Mutating a minibinder against a VOC family protein from Rhizobium

Target sequence: MTDQKPKLVGLNHIALEVGDVDEALRFYGKIFSFELRGTHSDDTGSLEIAFIDMGDQFLAMSRGRSQSPDTSRHFGLVVDDRSGVMALAVAAGATVLDGRPFNFLDPWGNHVEVVEYRDVQFTKSTTVLNASAFGGRRATRRGHKWPQRDSFDPRGRGRGDGKRAAPGACHCP

Starting binder sequence: MSEEREVLNSEGMSERAREAVKGLEDEELFNFLKVQLGPELSDEEIEQLVRDIKSGRARVKRVREVEEGRKVRLEAEIERV

The site on this Rhizobium VOC family protein centred on the helix from Arg82 to Ala92. In the 81-residue binder, helix 1 reached target Asp80, Asp81, Ser83 and Leu88, helix 2 covered target Ala87, Val90 and Ala91, and two strands met target Arg82, Ser83, Met86 and a nearby loop. All structures and effects were determined computationally, not by experiment. Each variant was compared with its parent sequence, the best design up to that point.

Against the target, Glu25Tyr/Phe32Met made for a far worse predicted binder. Binder Phe32, in helix 2, had rested on target Ala87 and Ala91, whereas loop residue Glu25 had no lasting contact. The variant could not be placed reliably. A flat ring may cover these small alanines better than flexible methionine, although neither mutation was tested alone.

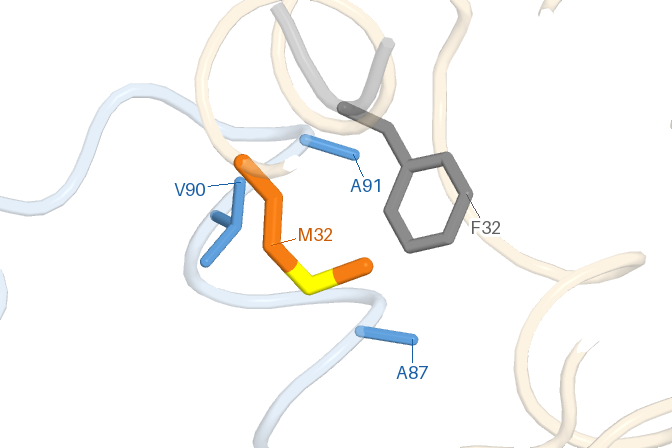
Phe32Met overlaid on the parent pose, with the old side chain gray, the new one orange, and target Ala87, Val90 and Ala91 blue. Only one of the repeated predictions is pictured each time, with dashes for its possible hydrogen bonds; the description keeps to bonds found in a majority of the models.

Val7Ala/Ala20Leu stabilized the modelled complex and became the parent sequence. In binder helix 1, Ala20 had touched only target Leu88; in a shifted pose, leucine reached Gly84 as well. Glycine leaves room on a helix surface, which the larger side chain plausibly filled. Binder loop position 7 made no steady contact in either form.

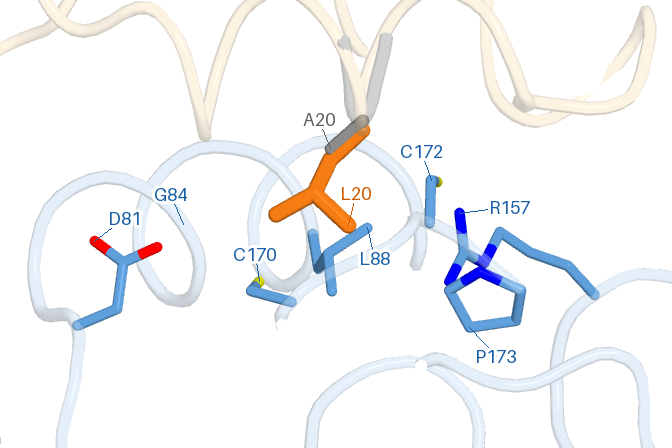
Ala20Leu in the variant's pose, near target Asp81, Gly84 and Leu88.

Predicted affinity decreased sharply following Asn31Leu/Glu40Lys/Glu65Ile. Binder Asn31, in helix 2, had hydrogen-bonded to the backbone of target Ala91. Binder Glu65, in strand 1, had formed a salt bridge with target Arg82 and a hydrogen bond to Ser83, while Glu40 lay in a binder loop without a steady partner. No dependable pose emerged, perhaps because the hydrocarbon side chains could supply none of those bonds.

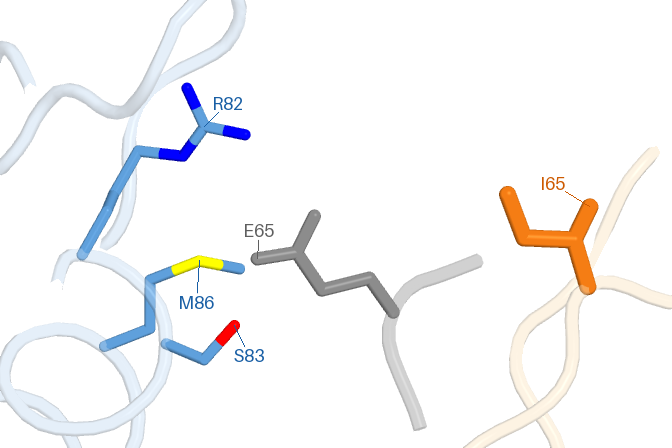
Glu65Ile overlaid on the parent pose, with target Arg82, Ser83 and Met86.

When Arg70Gln/Arg73Leu was introduced, the computed verdict for binding was improvement, and both mutations were carried forward. In binder strand 2, Arg73 had only grazed target Met86, whereas leucine packed against Val96, a suitably nonpolar partner. Binder loop residue 70 kept its backbone hydrogen bond to target Gly99 and added contact with Asp98. The pose shifted, bringing binder Lys71 against target Val96 and Leu97, and binder Val72 against target Pro101. This broader packing probably contributed.

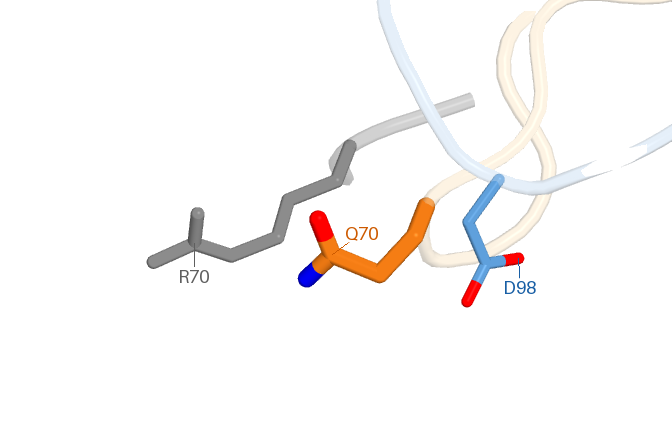
Arg70Gln beside target Asp98.

The Met13Glu/Gln36Tyr/Gln70Arg variant looked like a better binder in the prediction and replaced the parent sequence. In binder helix 2, Gln36 had lacked a steady partner; tyrosine lay against target Ala87 and Val90 and hydrogen-bonded to the Ala87 backbone. Binder loop position 13 remained unengaged, and the restored Arg70 lost the contacts glutamine had made. As the pose shifted, binder Glu65 and Val72 reached target Phe102. Tyrosine's combination of ring and hydroxyl was a likely, though not isolated, source of the gain.

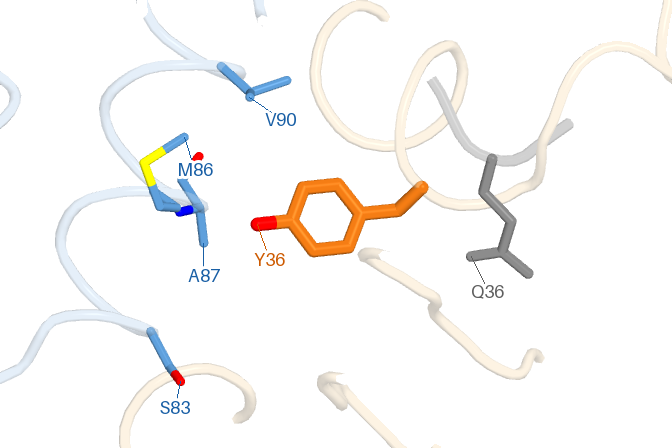
Gln36Tyr in the variant's pose, with target Ser83, Met86, Ala87 and Val90.

Ala17Pro/Leu74Phe made for a much poorer predicted binder. Binder position 17 still touched target Ser83, but proline lacks an amide hydrogen and may have strained helix 1. In binder strand 2, position 74 exchanged target Met86 for Val96 and Phe102. Salt bridges to target Asp80 and Arg82 disappeared, although one to Arg100 formed.

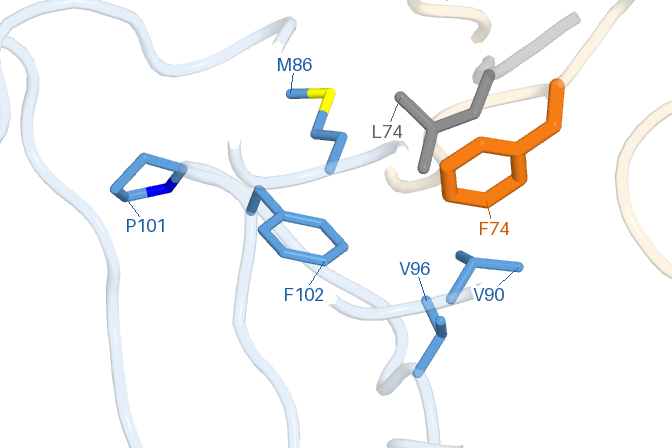
Leu74Phe among target Met86, Val96, Pro101 and Phe102.

Val35Trp/Tyr36Phe greatly destabilized the modelled complex. In binder helix 2, tryptophan kept valine's contact with target Val90 and added Val96, but the binder adopted a different pose. Its Phe36, lacking the hydroxyl that had bonded to target Ala87, lay against target Gly158 instead. Added bulk, the missing hydrogen bond or both could have displaced the helix.

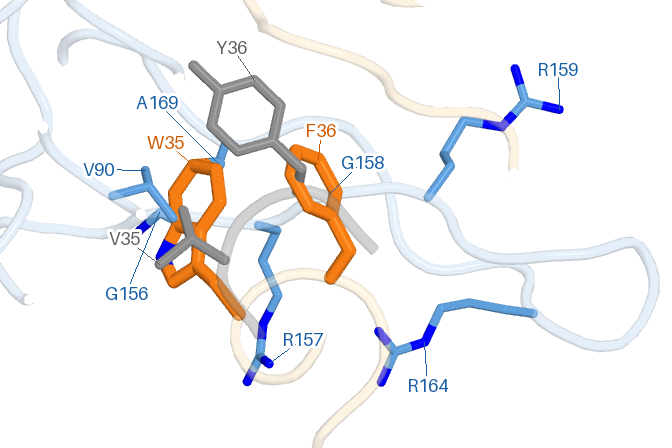
Val35Trp/Tyr36Phe in the variant's pose, with target Val90, Arg157, Gly158 and Arg159.

Predicted affinity was roughly maintained following Val35Met/Leu74Phe, and the parent sequence was retained. Binder Met35 added target Val96 to the existing Val90 contact, and binder Phe74 added target Pro101 and Phe102 to Met86. The pose shifted and the salt bridge to target Arg82 was lost, perhaps cancelling the extra packing. Tolerance of Phe74 here pointed to proline as the likelier problem in Ala17Pro/Leu74Phe.

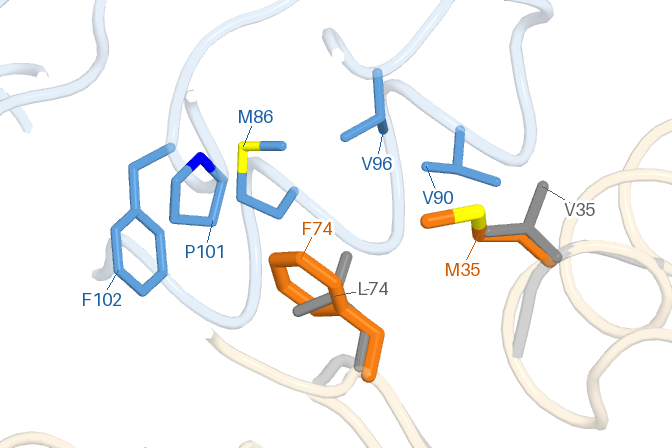
Val35Met/Leu74Phe in the variant's pose, with target Met86, Val90, Val96, Pro101 and Phe102.

With Ala7Val/Tyr36Glu/Glu47Leu, the computed verdict for binding was impairment. Binder Glu36 kept none of tyrosine's contacts with target Ala87 and Val90, presumably because a carboxylate suits nonpolar surfaces poorly and cannot donate a hydrogen bond. Binder position 7 still only brushed target Arg118, and position 47, in binder helix 3, remained without a steady contact.

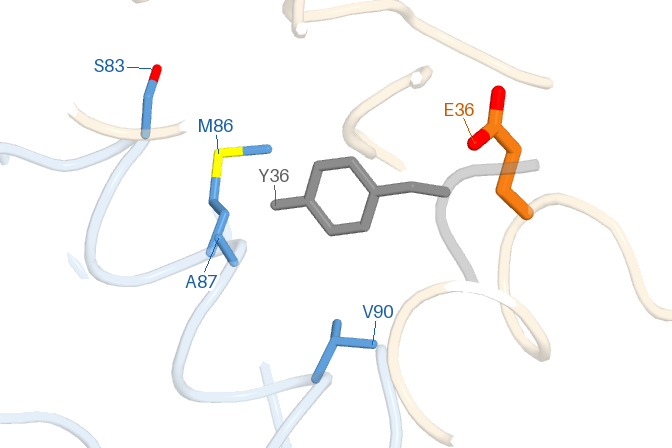
Tyr36Glu near target Met86, Ala87 and Val90.

The Tyr36Ser/Glu65Met variant looked about equal to the parent sequence in predicted binding and was not adopted. Binder Ser36 lost tyrosine's contacts, while Met65 traded glutamate's polar bonds for packing against target Arg82, Ser83 and Met86. In the shifted pose, binder Glu67 paired with target Arg100, and binder Arg70 regained its backbone bond to target Gly99. These gains may have offset the missing ring.

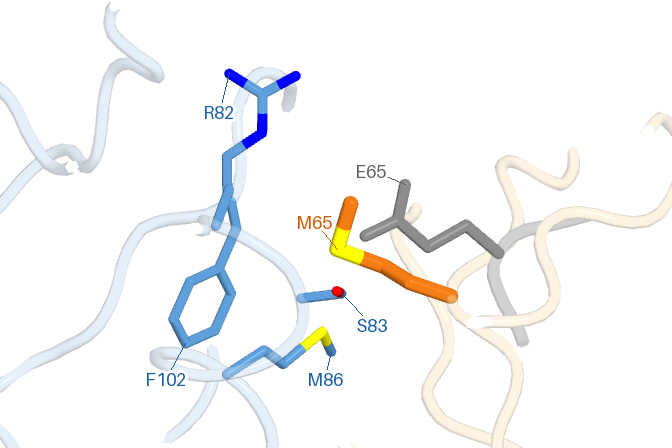
Glu65Met with target Arg82, Ser83, Met86 and Phe102.

Tyr36Leu/Val72Ile made for a far weaker binder in the model. The pose changed, leaving binder Leu36 without a lasting contact, and position 72 in strand 2 moved from target Pro101 and Phe102 to Met86 and Arg100. Hydrophobicity alone seemed insufficient at binder position 36, though the larger Ile72 may have shared the blame.

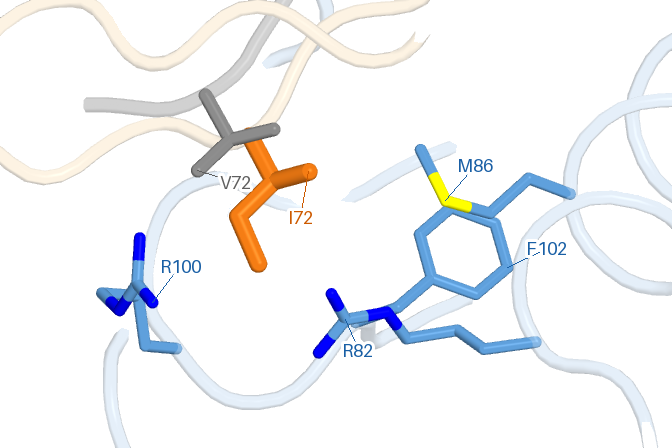
Val72Ile in the variant's pose, with target Arg82, Met86, Arg100 and Phe102.

Leu8Asn/Leu74Ile destabilized the predicted complex. Binder loop position 8 lost its glancing contact with target Ser83, while binder Ile74 touched target Ser83 and Ala87 in addition to Met86. The pose shifted, however, and binder Tyr36 lost its hydrogen bond and packing. The cost thus appeared to arise partly at a residue that had not been mutated.

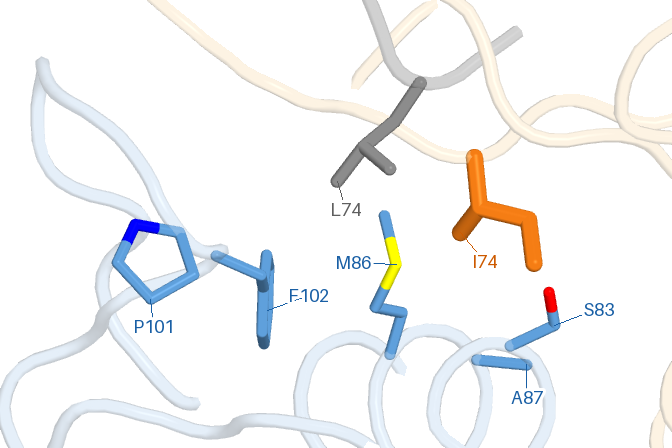
Leu74Ile with target Ser83, Met86 and Ala87.

Expected affinity fell steeply following Ser14Val/Asn31Val, and no reliable pose was found. Binder loop residue Ser14 had scarcely met target Ser83, whereas binder Asn31 had made a hydrogen bond to target Ala91 that a valine side chain cannot form. Both variants with a nonpolar residue 31 had now lost a defined pose, suggesting that this bond helped to anchor the binder, although both carried other mutations.

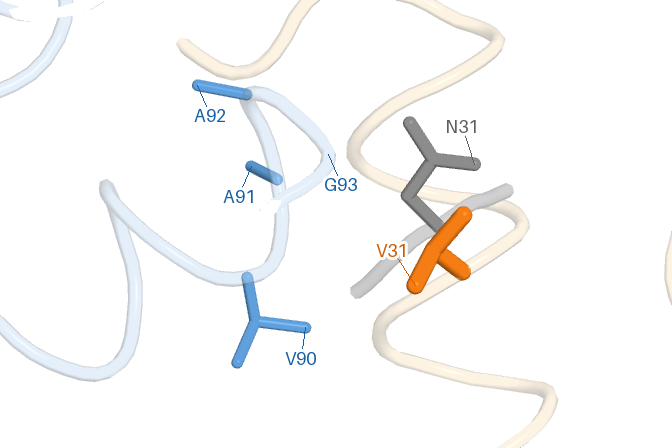
Asn31Val overlaid on the parent pose, with target Val90, Ala91, Ala92 and Gly93.

When Leu8Ser/Arg16Gln/Tyr36His was introduced, predicted binding was impaired. In binder helix 1, Arg16 had formed salt bridges with target Asp80 and Asp81; neutral glutamine merely grazed Asp81. Binder Ser8 and His36 had no steady contacts in the shifted pose. Losing both the charge pairing and tyrosine's contacts probably accounted for the decline.

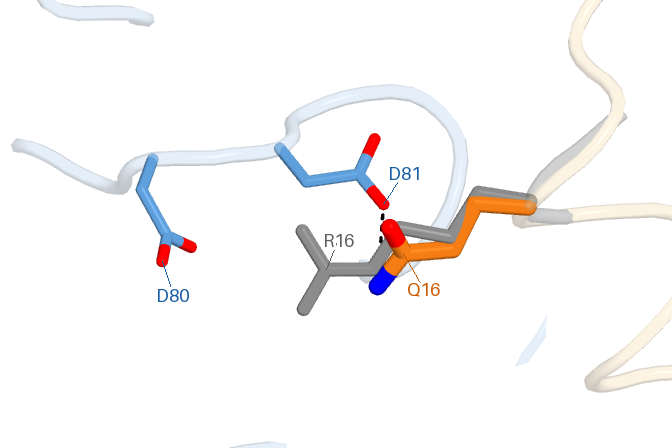
Arg16Gln beside target Asp80 and Asp81.

The Arg16His/Tyr36Val/Leu74Ile variant looked like a worse binder than the parent sequence in the computation. Binder His16, shorter than arginine and mostly uncharged, hardly reached target Asp81 and made neither salt bridge. Binder Val36 lost contact with the target, while Ile74 stayed on target Met86. The losses at positions 16 and 36 again offered the simplest explanation.

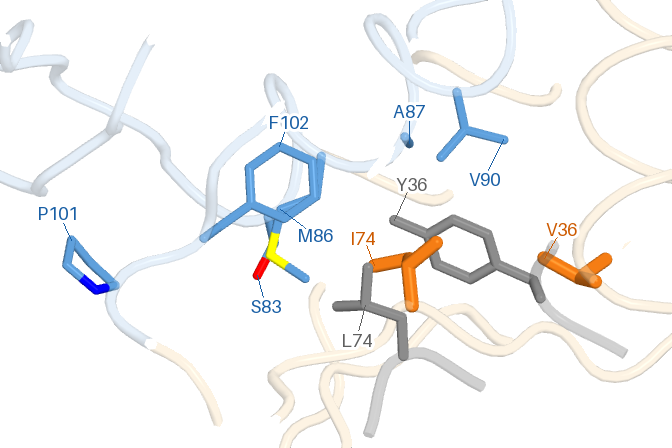
Tyr36Val and Leu74Ile with target Met86, Ala87, Val90 and Phe102.

The best design overall came from the Met13Glu/Gln36Tyr/Gln70Arg variant and was predicted, with a confidently modelled interface, to bind far better than the starting design. Because position 70 had reverted, its net mutations were Val7Ala/Met13Glu/Ala20Leu/Gln36Tyr/Arg73Leu.

Final binder sequence: MSEEREALNSEGESERARELVKGLEDEELFNFLKVYLGPELSDEEIEQLVRDIKSGRARVKRVREVEEGRKVLLEAEIERV

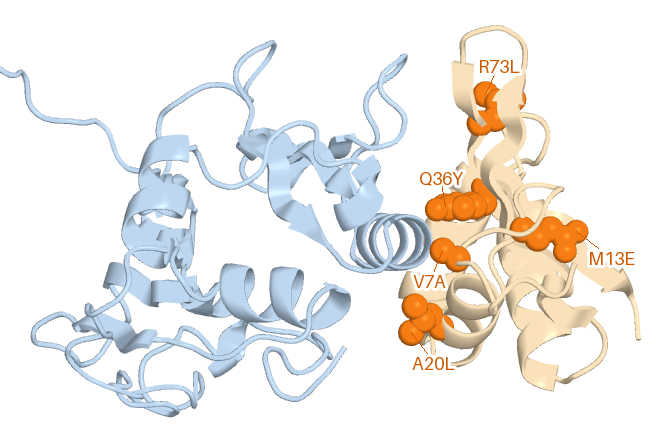
The final complex, with the target pale blue, the binder pale orange and side chains that differ from the start as orange spheres.

The predictions favored a binder that covered the target's exposed helix with nonpolar side chains: Leu20 on target Gly84 and Leu88, Phe32 on target Ala87 and Ala91, Val35 on target Val90, and Leu74 on target Met86. Along strand 2, they favored compact Val72 against target Pro101 and Phe102, with leucine at 73. Polar groups completed the fit, with binder Asn31 and Tyr36 bonding to the target backbone, Arg16 facing the target's two aspartates, and Glu65 facing target Arg82. Methionine at 35 with phenylalanine at 74 was tolerated, as was serine at 36 with methionine at 65, but every other variant that replaced Tyr36 fared worse. With the caution that mutations were always tested in groups, the predictions also argued against proline at 17, nonpolar residues at 31, methionine at 32, tryptophan at 35, isoleucine at 72 or 74, and loss of the positive charge at 16.